# Mutating a minibinder against a Halomonadaceae DUF192 protein

The target is a DUF192 domain-containing protein from Halomonadaceae.

Target sequence: MTLTRRRLLYAALTLPAAALMPTSWLWAQTPQANDRRTAVIHTAQGPHRLSVEVAKTPAQRAQGLMGRRQLGAEHGMLFVYTRLQRARSAFWMYRTLIPLDIAFIDGDGRIVSLQTMPPCASDDSAQCPTYSPGSAYHAALEVNAGYFAERGISEGDCVSAPMLSGKCPTE

Starting binder sequence: QKLRKEKVKAWVPDDDDDDDFEPREFTAYIDENDKDYKPALGPFLDDDGDPLVAFFNKKTGEFKFGNLDKKTKEAIVE

Folding the sequences together gives this model.
Amino acid sequence: MTLTRRRLLYAALTLPAAALMPTSWLWAQTPQANDRRTAVIHTAQGPHRLSVEVAKTPAQRAQGLMGRRQLGAEHGMLFVYTRLQRARSAFWMYRTLIPLDIAFIDGDGRIVSLQTMPPCASDDSAQCPTYSPGSAYHAALEVNAGYFAERGISEGDCVSAPMLSGKCPTE
Amino acid sequence: QKLRKEKVKAWVPDDDDDDDFEPREFTAYIDENDKDYKPALGPFLDDDGDPLVAFFNKKTGEFKFGNLDKKTKEAIVE
Repeated sequence: MTLTRRRLLYAALTLPAAALMPTSWLWAQTPQANDRRTAVIHTAQGPHRLSVEVAKTPAQRAQGLMGRRQLGAEHGMLFVYTRLQRARSAFWMYRTLIPLDIAFIDGDGRIVSLQTMPPCASDDSAQCPTYSPGSAYHAALEVNAGYFAERGISEGDCVSAPMLSGKCPTE
Repeated sequence: QKLRKEKVKAWVPDDDDDDDFEPREFTAYIDENDKDYKPALGPFLDDDGDPLVAFFNKKTGEFKFGNLDKKTKEAIVE
């Protein structure tokens, strides 16, 4: 009974933290699924699904897609407000490096305006044009330039997402 | 905490037409130690849809905001 006691003591003490990965690596490699939601654009030709980042605070909306070198073909950013925005409350492309399309969305989820916005790399934000829908809106959706035209998406089409209060007629 | 004074533009409703937004000049007060923060013109709105004065730091990519006081035409940026 002399060999077993010595081996058991070493076996109980051989679980060092060296086999554990740093927890910071897990977070750095985890997809940011909680920052993304599905948006659906309902058209007469069927639904179009997007993975959107949601911008809902002043800081998130101001940041927008600034500095992005690309945006996935089925990806976008959904800008949300707690209150109806005035028809002349505009968007800008300051330090936005890729061309974008924007859909302005009313409180019922209807697209009231579609526009194409060229990039603006100026260091002076006053040199960047602004874009407003000319109608009141509750949300805006930014996607790659050409996305809406390529899919036959037009004004009057309805957008649904979990954070939008409007309700699209769905079948 | 010591503030510096800046002339800034903000995208706000016209004084005579609440639905007509224009770039207008205002006074902003920002921490004097925030030397890398420069005025940014753009339609910046709070959650209620009210206009914000904004400063942008190109080195960090960060914004600071101040609500515009409609009576004084001033904003304190934090």

All structures and binding outcomes here come from computation, and none has been measured.

## Round 1

The binder mutations W11F+P23L+L45E are predicted to be harmful, so the starting design remains the baseline. Strand residues W11 and P23 have no steady target contact, while loop residue L45 hydrogen-bonds through its backbone to target R61. The variant cannot be placed reliably on the target, which leaves the cause open.

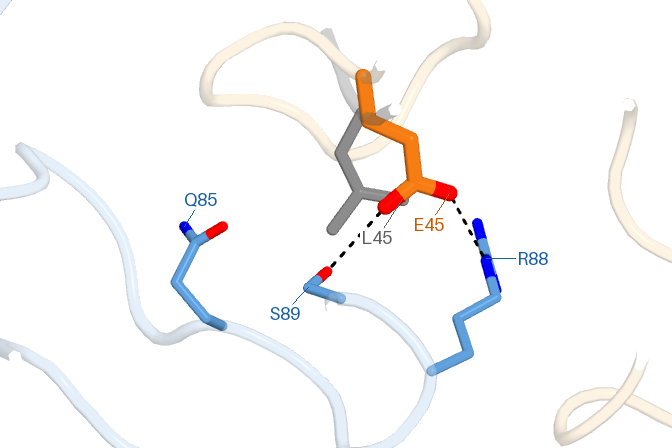
L45E near target Q85, R88 and S89, with the old side chain gray, the new one orange and target residues blue. Throughout, dashed lines are the polar contacts of just the one model drawn; only those that persist from model to model count as bonds in the text.

## Round 2

A40Q+P43E+F44W is predicted to be harmless, and the baseline stays. In this binder loop, Q40 lies against target W92 and hydrogen-bonds to S125, E43 trades contact with A90 for a salt bridge to R88, and W44 keeps the contacts with A62 and W92. The binder also shifts, and its L41 and D48 lose their contacts, perhaps cancelling the gains.

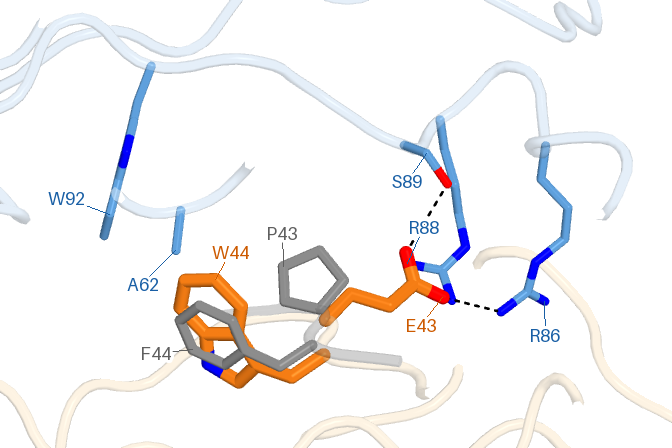
P43E+F44W with target A62, R88 and W92, the old binder overlaid on the new pose.

## Round 3

With A40K+L41V+G42D, predicted binding is weaker. In the baseline, binder A40 and G42 only graze target W92, while L41 touches target A126 and makes a backbone hydrogen bond to S125. New charges beside an aromatic patch may be unwelcome, but the variant's placement is too uncertain to tell.

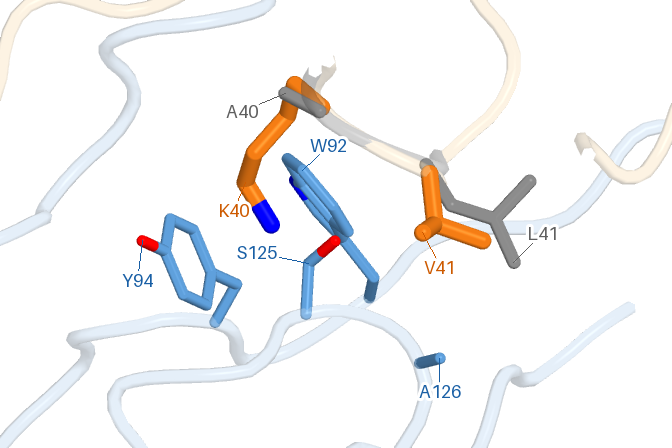
A40K+L41V overlaid on the earlier pose, near target W92, Y94, S125 and A126.

## Round 4

Computed binding goes down with D47S+L52H. Binder D47 forms a salt bridge with target R61 and a backbone hydrogen bond to T82, and binder L52 rests against target P58. No dependable complex emerges. Serine may be too short to reach the arginine, and histidine is a more polar partner for proline.

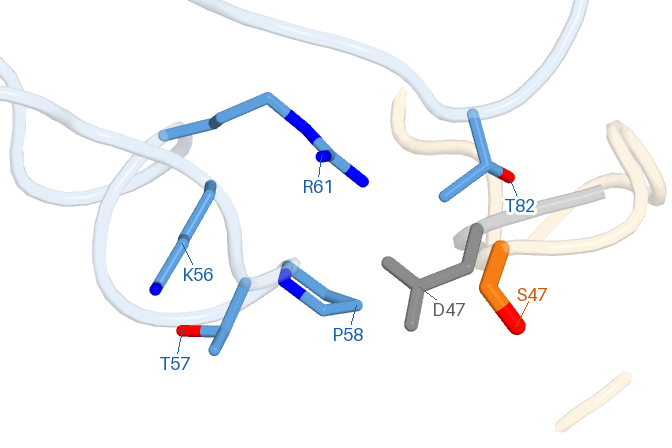
D47S overlaid on the earlier pose, with target K56, P58, R61 and T82.

## Round 5

D47S+F65A is predicted to be very harmful, again with no reliable placement. Binder F65, on the fourth strand, covers P58, A59 and A62 of a target helix. Since D47S is shared with round 4, the steeper drop suggests that removing this ring costs more than L52H does.

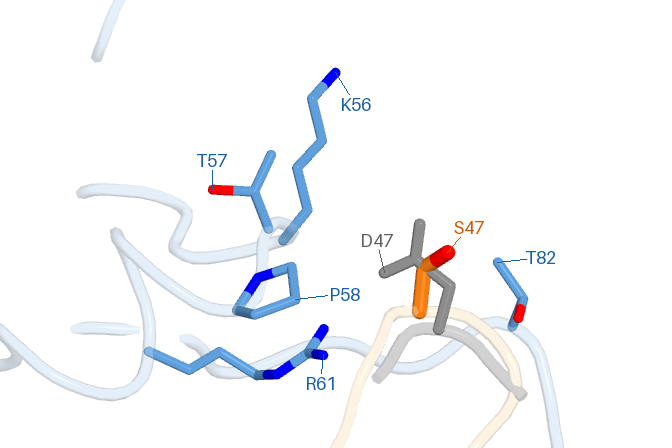
D47S in this variant, overlaid on the earlier pose beside target P58, R61 and T82.

## Round 6

D18P+P43M+K58P leaves computed binding about level, and the baseline stands. Binder P18 keeps the backbone hydrogen bond to target R86 but loses the salt bridge, while binder D17 gains one with R88. Binder M43 touches target S89 as well as A90. Removing binder K58 gives up a salt bridge to target D123 but also ends a like-charge approach to R95, plausibly an even trade.

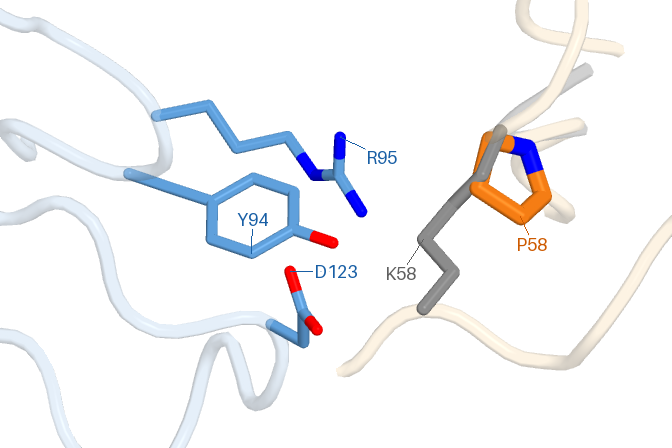
K58P beside target Y94, R95 and D123.

## Round 7

Predicted binding is weaker for D19N+G61Y. Binder D19, in a loop, only brushes target R86 and R88, and G61, on the fourth strand, is at the edge of target Q63. The variant has no trustworthy position, and these marginal contacts do not explain the loss.

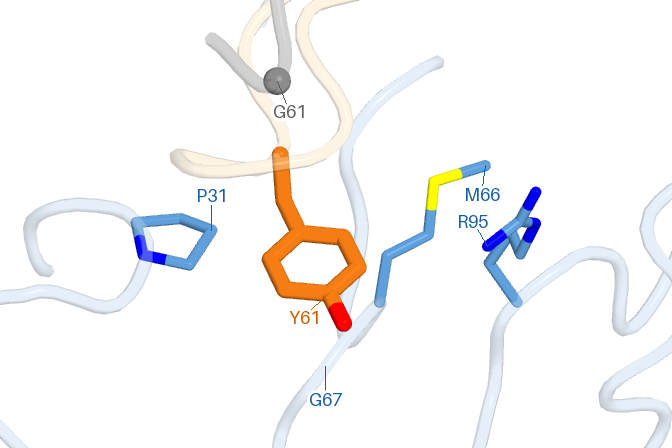
G61Y with target P31, M66, G67 and R95.

## Round 8

D20I+G42K+L52I is predicted to be harmful. Binder D20 and G42 skim target R88 and W92 respectively, and L52 meets target P58. Where the variant sits is unclear. As in round 3, replacing G42 accompanies a loss, so the loop may need glycine's backbone freedom, though neither round isolates it.

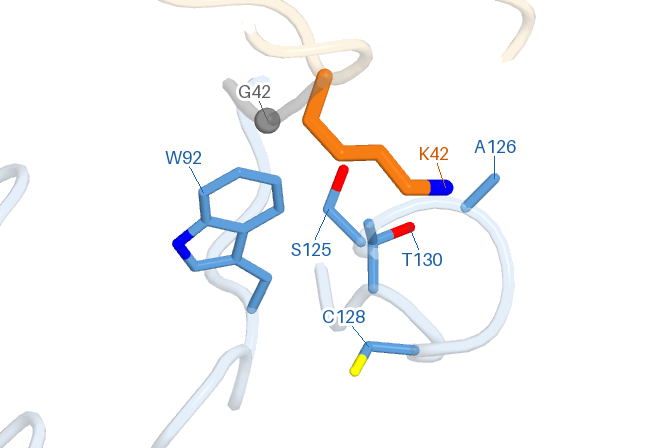
G42K near target W92, S125, A126 and T130.

## Round 9

F21Y+K58T+G61K brings computed binding down. Binder F21, on the second strand, lies against target R86 and R88, and threonine cannot keep binder K58's salt bridge to D123. That bridge is dispensable in round 6, however, and without a credible complex the loss cannot be assigned.

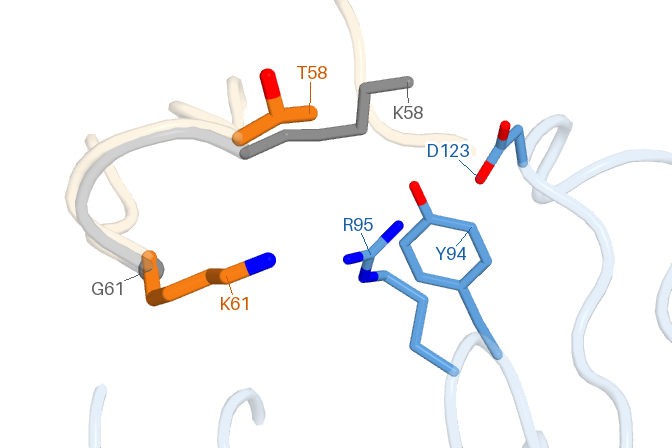
K58T+G61K overlaid on the earlier pose, with target Y94, R95 and D123.

## Round 10

With D19E+D47L+F63V, predicted binding is much weaker and the placement unreliable. D19E conserves a peripheral charge, so the other mutations are likelier causes. Leucine at binder position 47 offers target R61 no polar side-chain partner, and valine is probably too small to replace F63, whose ring spans target A62 and M66 from the fourth strand.

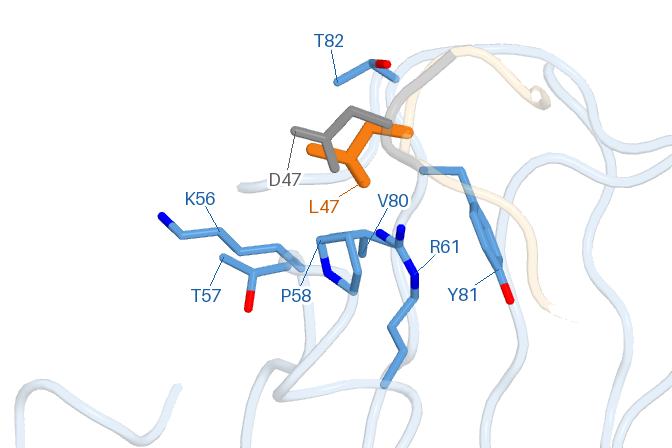
D47L overlaid on the earlier pose, among target K56, R61, Y81 and T82.

## Round 11

L45F+D47N is predicted to be helpful and becomes the baseline. Binder F45 retains the backbone hydrogen bond to target R61 and adds contact with S89. Binder N47 replaces the salt bridge to R61 with a hydrogen bond and keeps the backbone bond to T82. Set beside the serine and leucine variants, this suggests that the site needs a polar group of aspartate's reach more than a charge. Either mutation could supply the gain.

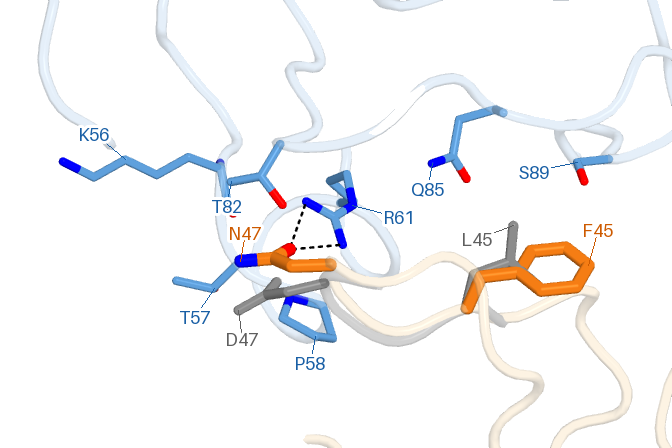
D47N+L45F with target K56, R61, T82 and S89.

## Round 12

Computed binding goes up sharply with F26M+A40I+K58P, and all three pass into the baseline. Where alanine hardly reached, binder I40 now nestles against target W92, Y94 and S125, a natural setting for a branched hydrocarbon. Binder P58 exchanges the salt bridge to target D123 for a backbone hydrogen bond to R95. Binder position 26 stays off the interface.

The binder's acidic loop also rearranges its contacts, with D20 gaining a salt bridge to target R88 and D15 losing one to R86. I40 is an attractive explanation, since K58P brings no net gain in round 6, but its companions differ there.

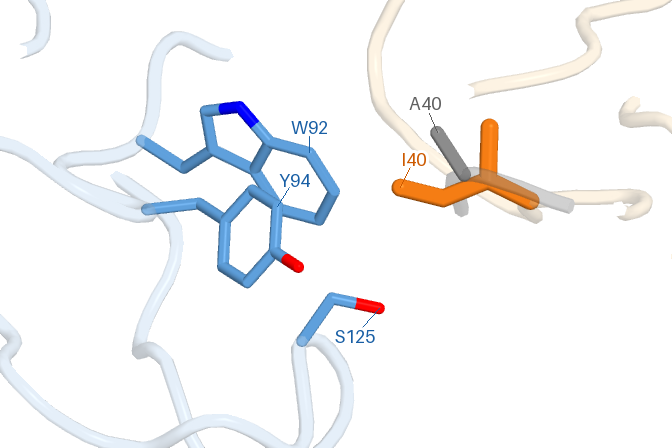
A40I against target W92, Y94 and S125.

## Round 13

L41K+F65W is predicted to be very harmful, and no reliable complex forms. Binder L41 by now only grazes target W92, whereas F65 still covers target P58, A59 and A62. Tryptophan may be too large for that helix surface, although the new lysine could also contribute.

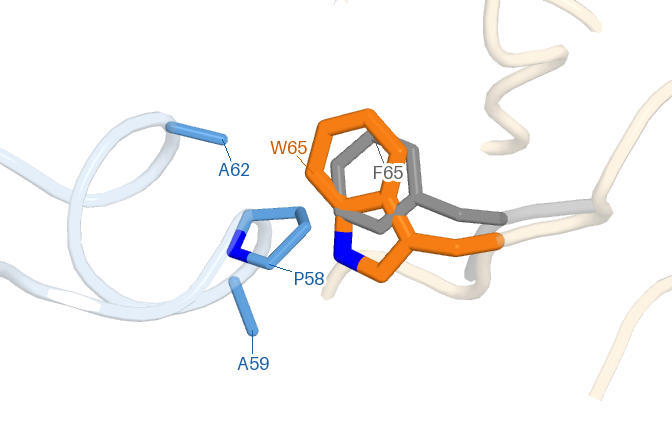
F65W overlaid on the earlier pose, against target P58, A59 and A62.

## Round 14

Predicted binding is weaker with D48S+G49T+F65L. Binder S48 loses the aspartate's hydrogen bond to target T82 and salt bridge to R83, and T49 loses the glycine's backbone bond to R86. Binder L65 reaches target P58 and A59 but no longer A62. Binder F45 and N47 also let go of target R61, and a new salt bridge to it from D46 apparently fails to compensate.

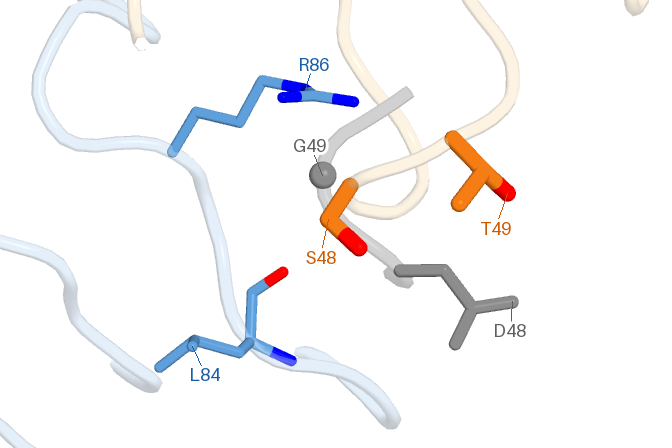
D48S+G49T near target L84 and R86, the old binder overlaid on the new pose.

## Round 15

D18P+D19E+E22V makes predicted binding stronger and is carried forward as the baseline. Binder P18 keeps the backbone hydrogen bond to target R86, E19 remains peripheral to R86, A87 and R88, and V22 has no steady target contact. The contacts do not explain the gain. Proline might stiffen the loop, and valine might favor the second strand.

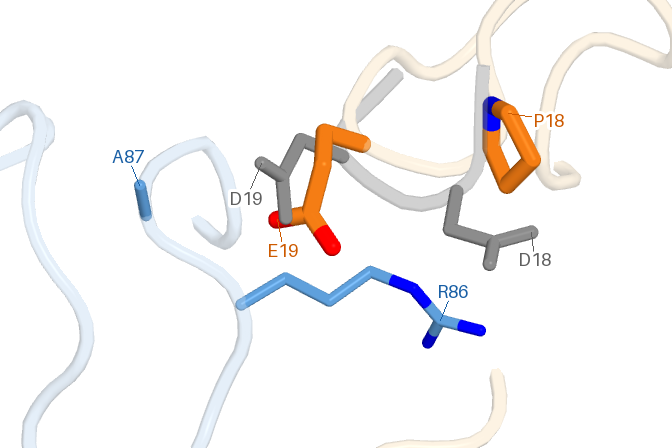
D19E+D18P beside target R86 and A87.

## Round 16

F56Y+G61R is predicted to be harmless but is not kept. On the third strand, binder Y56 still meets target M66 and Y94 but loses R95, while binder R61 gains a backbone hydrogen bond to target Q63. Position 61 can evidently hold a large side chain here, so bulk alone is a poor explanation for rounds 7 and 9.

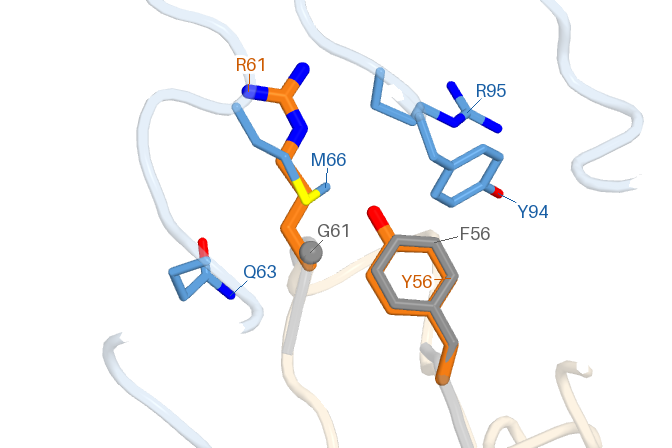
F56Y+G61R with target Q63, M66, Y94 and R95.

## Round 17

Computed binding goes down steeply with F21E+P43F+F44I. Binder E21 gains a salt bridge to target R86 and a hydrogen bond to S89, but gives up the ring's packing against R86, R88 and S89. Binder F43 touches target S89, A90 and T130, abandoning the proline's contacts with F91 and W92. Binder I44 keeps A62 and W92, while F45 loses S89 and F65 loses A62. The polar gains seem a poor exchange for this nonpolar fit.

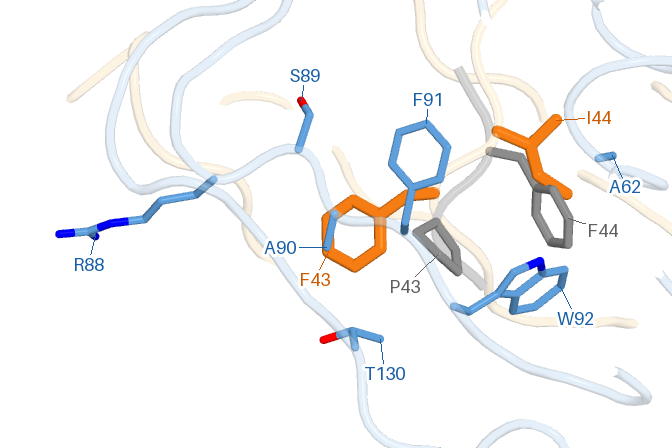
P43F+F44I with target A62, S89, A90, F91, W92 and T130.

## Round 18

L41A+P43L+G61A is predicted to be very harmful, so the baseline holds. Binder positions 41 and 61 make only glancing contact before and after. Binder L43 retains target A90 but loses F91 and W92, F45 loses S89, and N47 loses its backbone-to-backbone bonds with T82 and R83. Proline 43 may now set the shape of this loop. It is replaceable in rounds 2 and 6, but its only firm contact there is A90.

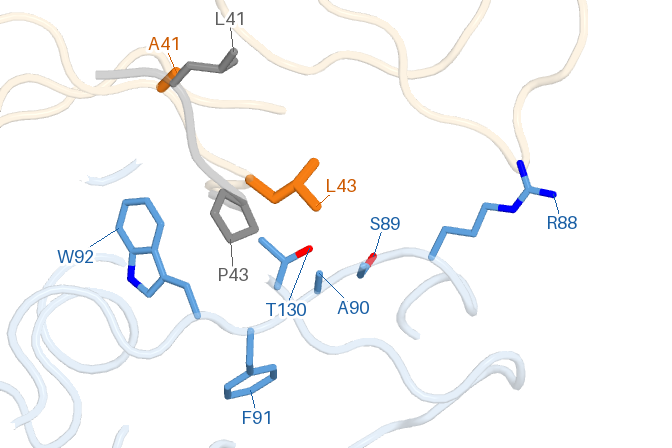
P43L+L41A near target S89, A90, F91 and W92.

## What the target wants

The best design is the round 15 baseline, which carries D18P+D19E+E22V+F26M+A40I+L45F+D47N+K58P. Its modelled interface is confident, and its predicted binding is much stronger than the starting design's.

Final binder sequence: QKLRKEKVKAWVPDDDDPEDFVPREMTAYIDENDKDYKPILGPFFDNDGDPLVAFFNPKTGEFKFGNLDKKTKEAIVE

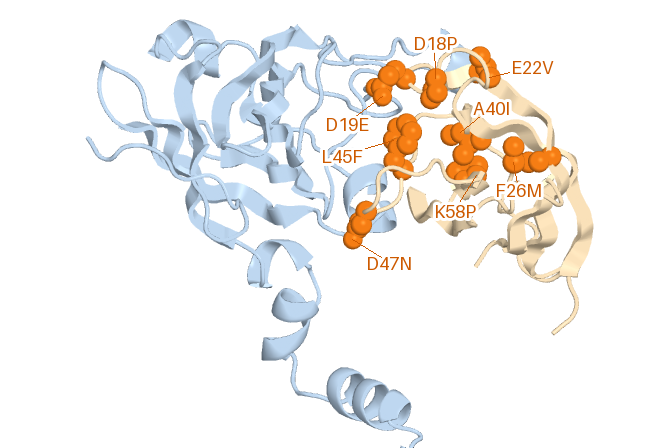
The final complex, with the target pale blue, the binder pale orange and side chains that differ from the start as orange spheres.

The predictions favor nonpolar cover for the target surface around P58, A59, A62 and M66, supplied by binder L52, F56, F63 and F65. Phenylalanine looks best at 65, where smaller and larger replacements all accompany losses. Around target W92, they favor a branched hydrophobe at binder position 40, proline at 43 and an aromatic at 44, with F45 reaching target S89.

The polar contacts rely heavily on backbone atoms. Binder N47 bonds to target K56, R61, T82 and R83, supported by D48 and G49. Binder F21 and D20 give target R88 a ring and an acid, while prolines 18 and 58 make backbone bonds to R86 and R95.

The predictions argue against charges at binder positions 40 to 42, serine or leucine at 47, shrinking F63, and trading packed rings for salt bridges. Every round combines mutations, so these preferences remain inferences.